# Mutating a nanobody against a bacterial plasmid stabilization protein

The target, a bacterial plasmid stabilization protein: MKIIILAVAEQELAEAILYYNSECPGLGYELALETKESLVRINSFPDAWPPFSRTTRRCLVNRFPYGILYRKNEDEIIVYGIMHLKRNPENWSKRLKEYLSERKD

The starting nanobody (VHH): QVQLVESGGGVVQPGRSLRLSCAASGFTSGIRILGWYRQAPGKQRELVAYIITGVGAIRYADSVKGRFTISRDNSKNTMYLQMNSLKPEDTAVYYCARSDIADVDNDYWGQGTQVTVSS

Predicted starting complex, target first:
Amino acid sequence: MKIIILAVAEQELAEAILYYNSECPGLGYELALETKESLVRINSFPDAWPPFSRTTRRCLVNRFPYGILYRKNEDEIIVYGIMHLKRNPENWSKRLKEYLSERKD
Amino acid sequence: QVQLVESGGGVVQPGRSLRLSCAASGFTSGIRILGWYRQAPGKQRELVAYIITGVGAIRYADSVKGRFTISRDNSKNTMYLQMNSLKPEDTAVYYCARSDIADVDNDYWGQGTQVTVSS
């Protein structure tokens, strides 16, 4: 199954990596690895994680207070957020809508 | 398909320098962990240095800090390890490695290049 990480979610991950590296050298590297491990789990069991909305789910990142927000769409997993658990994306559906509308068949 | 090819290893005297290169093919965009690892005979493979792309974060093992520099040239799709002030304990096979965050099925490793530091 193909993993697509939206630019806004990649930026969120990049910011989290920078934050944890500023807290402790090397900690952002560990966050990146744990994030990939959570993506492995999503890819293996895409329907196993708690619903976040009607069509989306959230899988937690181990050891860090972050969640991966995603939608399974045909043969793809679209990651639309990688953010701190105390944050909710106010415009999460807009991220997905804009991505889907920009694709051409 | 991503392929990694190391070069630049050799035999050098203590205190000298070497520059290792890792040529990559099959580019993708996004956050990637690019790293150099080494394995001396009878020892476990250890991380030497890494870059997290998209972020620009760089880290070195304590044993090489101040002597080694990791860098990359995006126009040539190549990562480098500049190794200065080489010591006999730096003798090892050096590997480049790449882990793409979105590529959940693969981590990529080169075949390795030998670095020997001796008189």
């Amino acid at each position: 199954m193909k993993i697509i990480i939206l630019a806004v979610a990649e930026q969120e991950l990049a910011e989290a990596i920078l934050y944890y590296n500023s807290e402790c050298p090397g900690l952002g590297y560990e966050l990146a690895l744990e994030t990939k491990e959570s993506l492995v789990r999503i890819n293996s069991f895409p329907d196993a994680w708690p619903p976040f909305s009607r069509t989306t789910r959230r899988c937690l990142v181990n050891r860090f207070p972050y969640g991966i927000l995603y939608r399974k769409n045909e043969d793809e997993i679209i990651v639309y957020g990688i953010m701190h658990l105390k944050r909710n994306p106010e415009n999460w559906s807009k991220r997905l809508k804009e991505y889907l509308s920009e694709r051409k068949d | 398909q991503v392929q990694l090819v190391e070069s630049g290893g050799g035999v050098v005297q203590p205190g000298r320098s070497l520059r290792l290169s890792c040529a990559a093919s099959g580019f993708t965009s996004g956050i990637r962990i690019l790293g150099w690892y080494r394995q001396a005979p009878g020892k476990q493979r250890e991380l030497v240095a890494y870059i997290i792309t998209g972020v620009g974060a760089i880290r070195y093992a304590d044993s090489v800090k101040g002597r080694f520099t990791i860098s990359r040239d995006n126009s040539k799709n190549t990562m480098y390890l500049q190794m200065n002030s080489l010591k006999p304990e730096d003798t090892a096979v050096y590997y480049c490695a790449r882990s793409d965050i979105a590529d959940v099925d693969n981590d990529y490793w080169g075949q390795g290049t030998q670095v020997t530091v001796s008189s």

The site was mostly helical. Target L13, A14, I17 and L18 formed a hydrophobic patch under binder I31 and V55, while target Y29 met binder I33, Y50 and I52. The nanobody's CDR3 made polar contacts with target K36 and placed V104 against target I3, L39, V40 and N43. Numbering is sequential along each chain and follows no antibody scheme.

All structures and binding effects here were computed, and none was tested experimentally. Each design was compared with its parent sequence, the best one up to that point.

## V55G, A102G and V104G

The design combining V55G in CDR2 with A102G and V104G in CDR3 was predicted to bind far more weakly than the start. Binder V55 had covered target A14, I17 and L18, A102 had touched target I5, and V104 had rested on target I3, L39, V40 and N43. With the glycines, no reliable binding mode emerged. Lost hydrophobic surface and floppier loops were plausible causes, though no single mutation could be blamed.

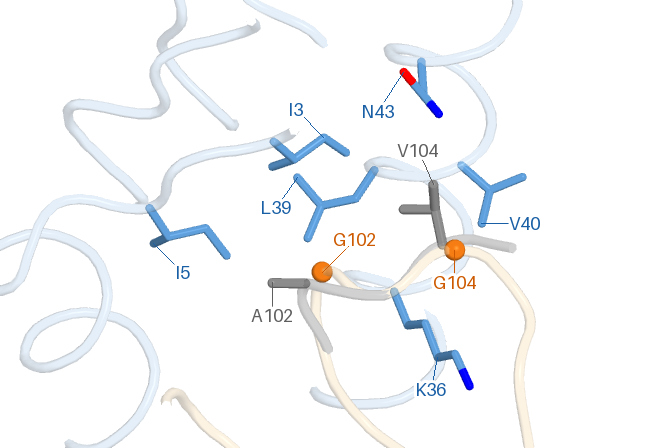
V104G and A102G near target I3, I5, L39 and V40, with old side chains gray, new ones orange and target residues blue. Here and below, any dashes link polar atoms that lie close in one sampled model; the description keeps to bonds found in a majority of the models.

## D103S

D103S, in CDR3, was predicted to boost binding, and this design became the parent sequence. The aspartate had made a backbone hydrogen bond to target K36, whereas serine only grazed K36 and L39. Binder D105 gained a backbone hydrogen bond to that lysine as S99 and N106 lost their bonds to it. Removing a charge may have let this acidic loop settle more comfortably, but the contacts alone did not explain the gain.

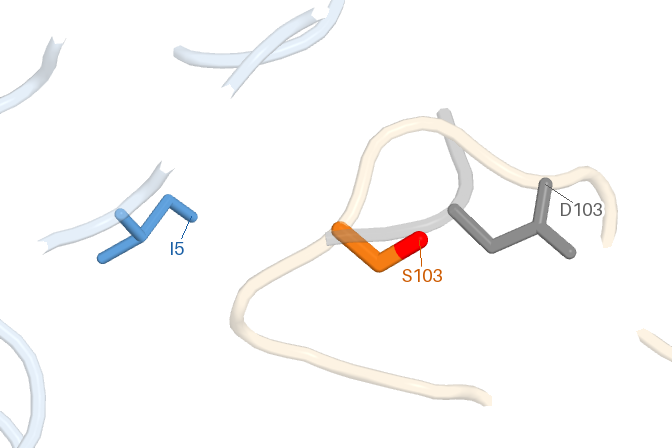
D103S beside target I5.

## I31F

With I31F in CDR1, predicted binding fell sharply. Isoleucine had fitted against target L13, A14 and I17, and the phenylalanine design could not be placed with confidence. Both residues are hydrophobic, so shape was the likely problem: a rigid ring may not fit where a branched side chain lies close against a helix.

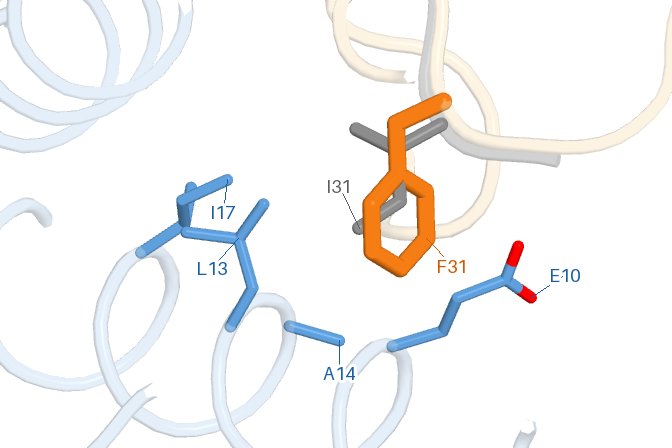
I31F with target E10, L13, A14 and I17.

## D105Y

The CDR3 mutation D105Y was predicted to diminish binding greatly. Tyrosine kept the backbone hydrogen bond to target K36, and binder I52 gained contact with target I17, so the contacts offered no clear reason. Losing a negative charge near the lysine might have mattered in this particular background.

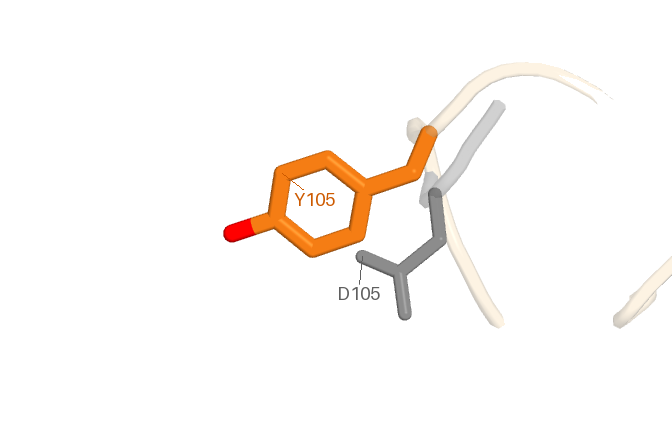
D105Y, with no target residue near enough to be drawn.

## R59Q

R59Q in CDR2 left predicted binding about the same and was not kept. Arginine had lain against target loop residues P25 and G26. Glutamine retained only P25, while binder L47 picked up target Y29. The positive charge therefore seemed dispensable at this edge of the site.

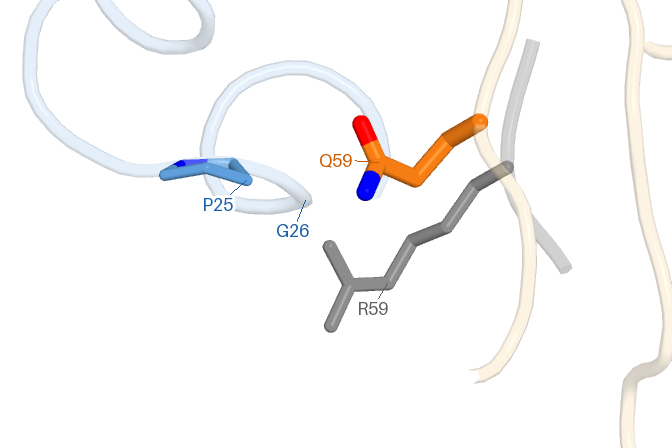
R59Q next to target P25 and G26.

## I52P, D100E and D107S

Together, I52P in CDR2 and D100E and D107S in CDR3 were predicted to weaken binding severely. In the parent sequence, I52 touched target Y29, while D100 made a backbone hydrogen bond and D107 a salt bridge to target K36. The mutant gave no dependable complex. Proline could have distorted CDR2, and serine cannot supply a salt bridge, but the effects were not separable.

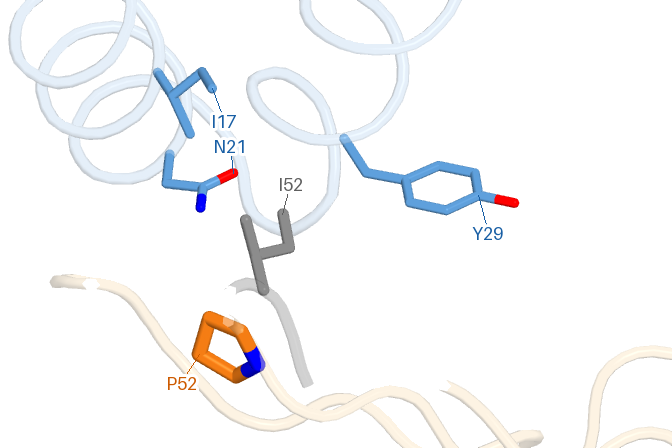
I52P laid onto the earlier design's pose, with target I17, N21 and Y29.

## Y50A

The design with Y50A in CDR2 was predicted to bind more tightly and became the parent sequence, now carrying D103S and Y50A. Alanine still touched target Y29, and its neighbors rearranged: binder L47 reached Y29 too, A57 met target N21, and I33 shifted from target L33 to A32. Binder R59 lost target P25, and D105 lost its bond to target K36. The smaller side chain may have allowed a better seating around the target's tyrosine.

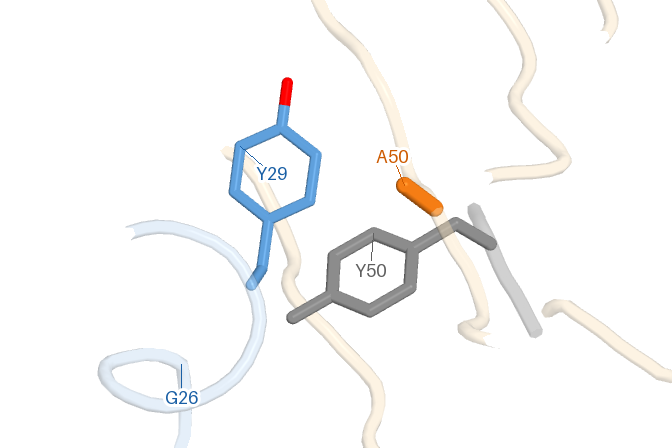
Y50A with target G26 and Y29.

## V55G

On its own, V55G was predicted to diminish binding greatly. Where this CDR2 valine had covered target A14, I17 and L18, glycine merely brushed L18. New contacts from binder I33 to target L33 and from I52 to target I17 did not compensate. The patch appeared to need a hydrophobic side chain here.

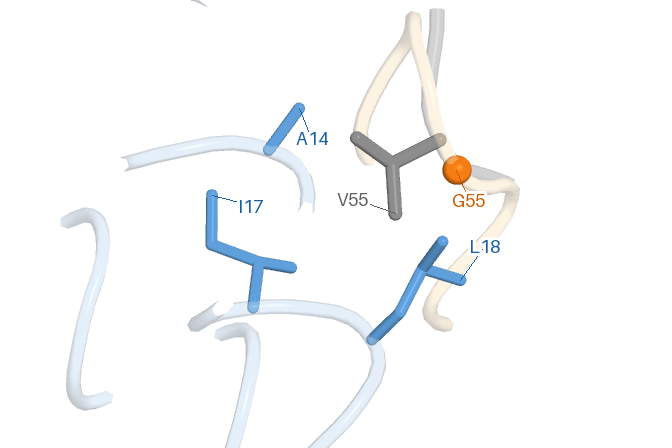
V55G facing target A14, I17 and L18.

## V55W

At the same position, V55W gave a design predicted to bind far more weakly. Tryptophan retained target A14 and L18 but missed I17, while binder I52 lost target Y29 and A57 lost target N21. The large ring probably pushed the rest of CDR2 out of place. Taken with glycine, it suggested that this position needed something close to valine's size.

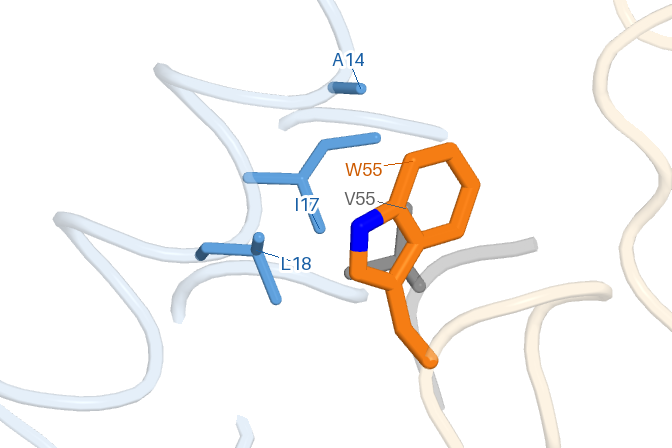
V55W against target A14, I17 and L18.

## I31V, D100Y and V104T

Combining I31V in CDR1 with D100Y and V104T in CDR3 caused a large drop in predicted binding. V31 lost target L13 and A14, though it stayed on E10 and added a backbone hydrogen bond there. T104 held target V40 and N43 but lost I3, and Y100 preserved the backbone bond to target K36. Thinner coverage of both hydrophobic patches was a reasonable explanation, although losing the charge of D100 could also have contributed.

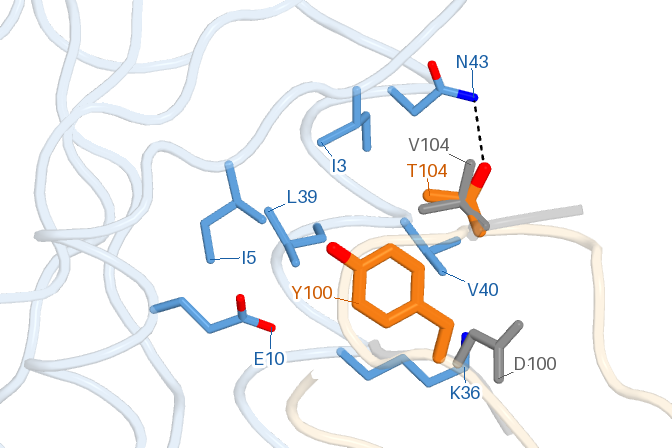
V104T and D100Y among target residues including I3, E10, K36, V40 and N43.

## A57T, I101P and D107F

A design carrying A57T in CDR2 plus I101P and D107F in CDR3 was predicted to bind much more weakly. It also docked differently. Binder position 57 traded target N21 for a hydrogen bond to E15, position 101 moved from target A32 to L13 and A14, and position 107 exchanged its salt bridge with target K36 for contact with Y29. These new interactions apparently could not replace the original arrangement.

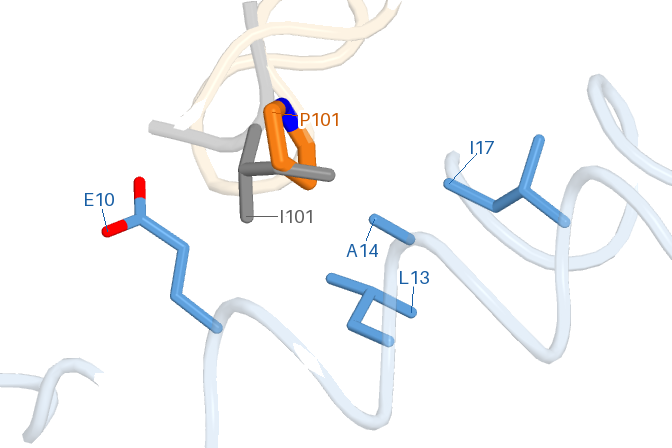
I101P with the old binder laid onto the new pose, near target E10, L13, A14 and I17.

## I58N

I58N in CDR2 was predicted to diminish binding. Both side chains only skimmed target N21 and G26, and binder I33 and I52 even gained contacts, so the interface did not account for the loss. Isoleucine may have supported the nanobody's own structure in a way that polar asparagine could not.

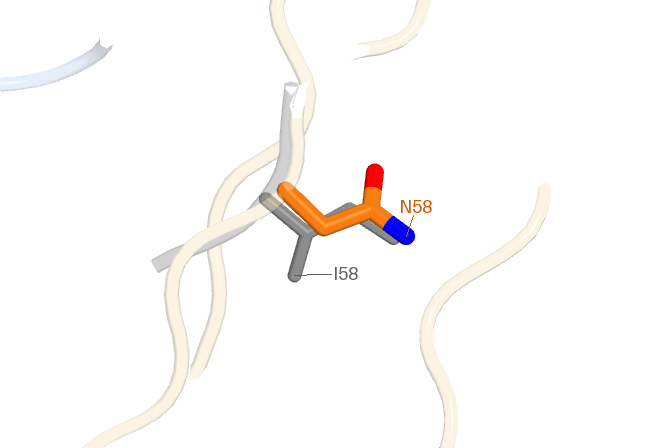
I58N, with no target residue within drawing range.

## V104W

The V104W design was predicted to bind far more weakly. This CDR3 tryptophan kept valine's contacts with target I3, V40 and N43 and added a hydrogen bond to the backbone of target M1. However, a backbone hydrogen bond between binder S103 and target K36 disappeared. Accommodating the ring may have strained the loop by more than the new bond repaid.

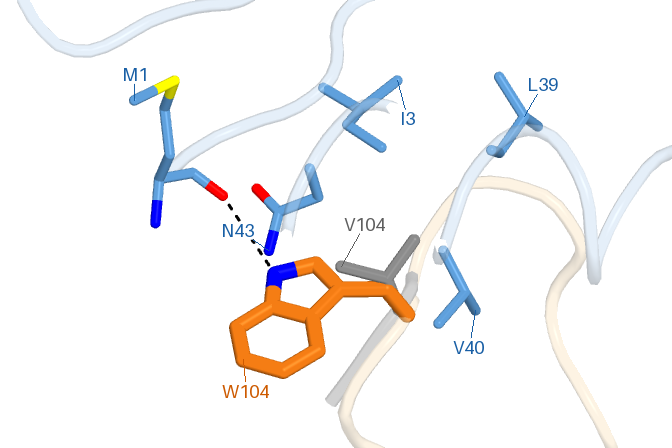
V104W with target M1, I3, L39, V40 and N43.

## I52L

Predicted binding declined with I52L in CDR2. Isoleucine had rested on target Y29, whereas leucine also reached I17 and A32, and binder I31 gained a backbone hydrogen bond to target E10. The broader contact left the decline unexplained. One possibility was that isoleucine's branching next to the backbone held CDR2 in a more suitable shape.

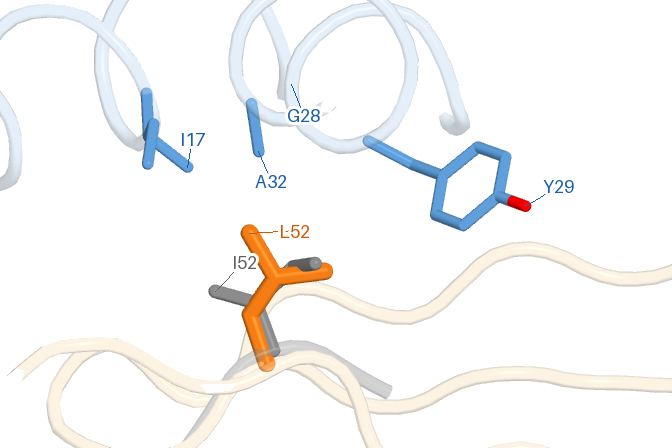
I52L near target I17, G28, Y29 and A32.

## A50Y, A57I and D105Y

A50Y and A57I in CDR2, together with D105Y in CDR3, were predicted to boost binding, and all were carried into the new parent sequence. The restored Y50 stayed on target Y29, I57 reached target L18 as well as N21, and Y105 made a backbone hydrogen bond to target K36. Binder framework residue Y37 gained a hydrogen bond to target Y29 as L47 left it, and V55 lost target I17.

This design differed from the earlier D105Y design, which had fared very poorly, only by A57I. That comparison pointed to I57 as the helpful change in this background, probably because it extended hydrophobic coverage over target L18. Whether either tyrosine helped was unresolved.

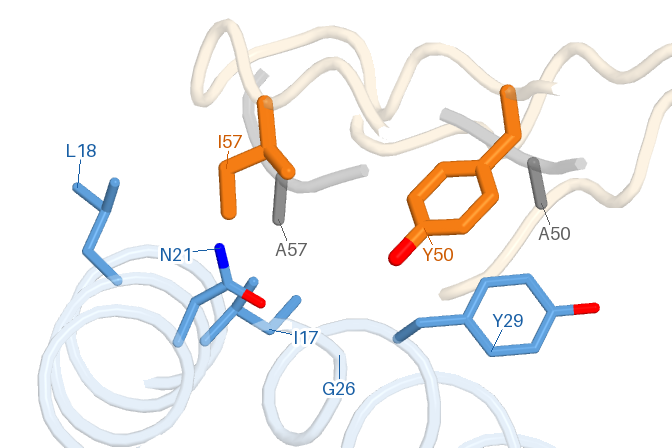
A57I and A50Y with target I17, L18, N21, G26 and Y29.

## G30H, I33Q and S103G

G30H and I33Q in CDR1, along with S103G in CDR3, were predicted to diminish binding drastically. Binder I33 had lain against target Y29 and L33, while G30 and S103 had made only glancing contacts. No convincing bound arrangement remained. Placing polar glutamine on that hydrophobic surface was a likely cause, but removing one glycine and adding another could also have altered the loops.

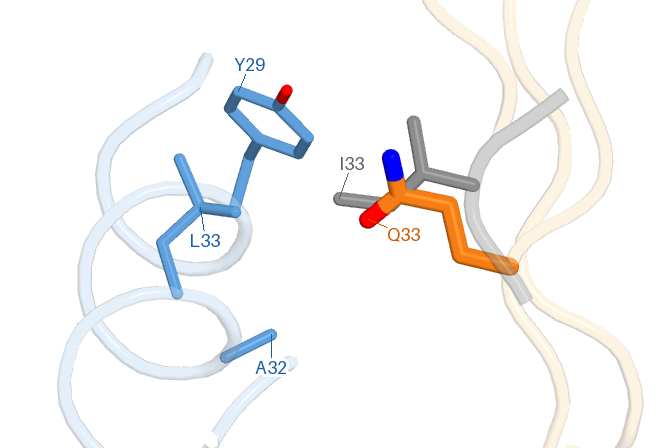
I33Q beside target Y29, A32 and L33.

## R32G

The design with R32G in CDR1 was predicted to bind about as tightly as the parent sequence, which was retained. Neither arginine nor glycine contacted the target consistently. Changes elsewhere seemed to balance: for example, binder I52 replaced I31 on target I17, and S99 and S103 gained hydrogen bonds to target K36 while Y37 lost its bond to target Y29.

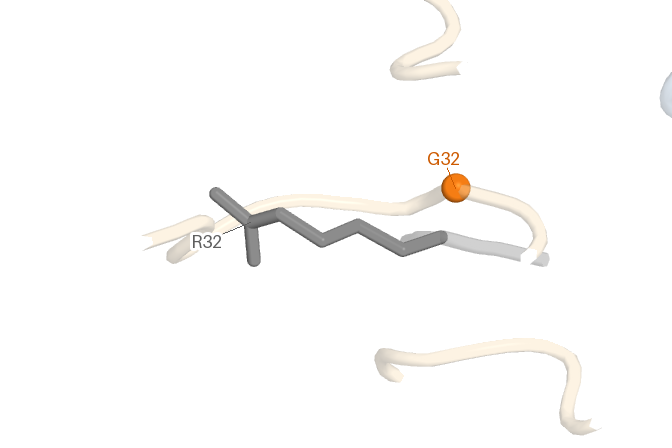
R32G, with no target residue close enough to show.

## The final design and what the target favored

The best design came from the A50Y, A57I and D105Y step and was predicted to bind far more tightly than the start. Because position 50 had returned to tyrosine, its net mutations were A57I, D103S and D105Y.

Final sequence: QVQLVESGGGVVQPGRSLRLSCAASGFTSGIRILGWYRQAPGKQRELVAYIITGVGIIRYADSVKGRFTISRDNSKNTMYLQMNSLKPEDTAVYYCARSDIASVYNDYWGQGTQVTVSS

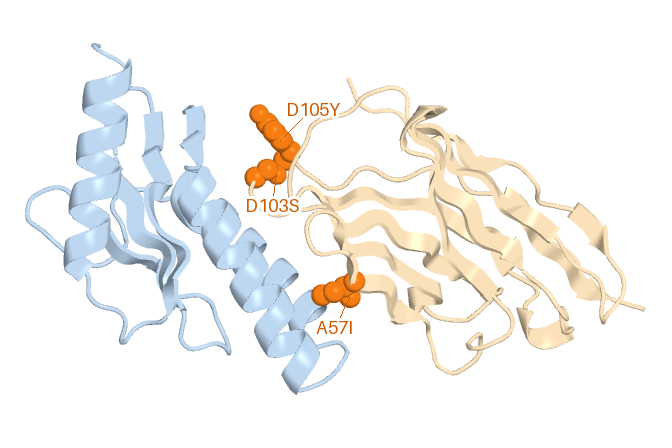
The whole final complex, with the target pale blue, the binder pale orange and side chains that differ from the start as orange spheres.

The predictions favored medium-sized, branched hydrophobic side chains. Binder I31, V55 and I57 covered the target helix from L13 to N21, I33 and I52 met target Y29, and V104 sat on target I3, L39, V40 and N43. Binder position 50 accepted alanine or tyrosine against target Y29, depending on the background.

Around target K36, the favored arrangement used backbone hydrogen bonds from CDR3 and a salt bridge from binder D107, although that aspartate was never mutated alone. Serine was preferred to aspartate at position 103, and Y105 did well only alongside I57. Binder R32 and R59 each tolerated losing their charge.

The modeled results argued against large aromatic rings at binder positions 31, 55 and 104, glycine at 55, leucine at 52 and asparagine at 58. Polar residues at 33 or 104 and prolines at 52 or 101 were also suspect, though seen only in combinations. Preserving the fit of the loops appeared to matter more than adding contacts.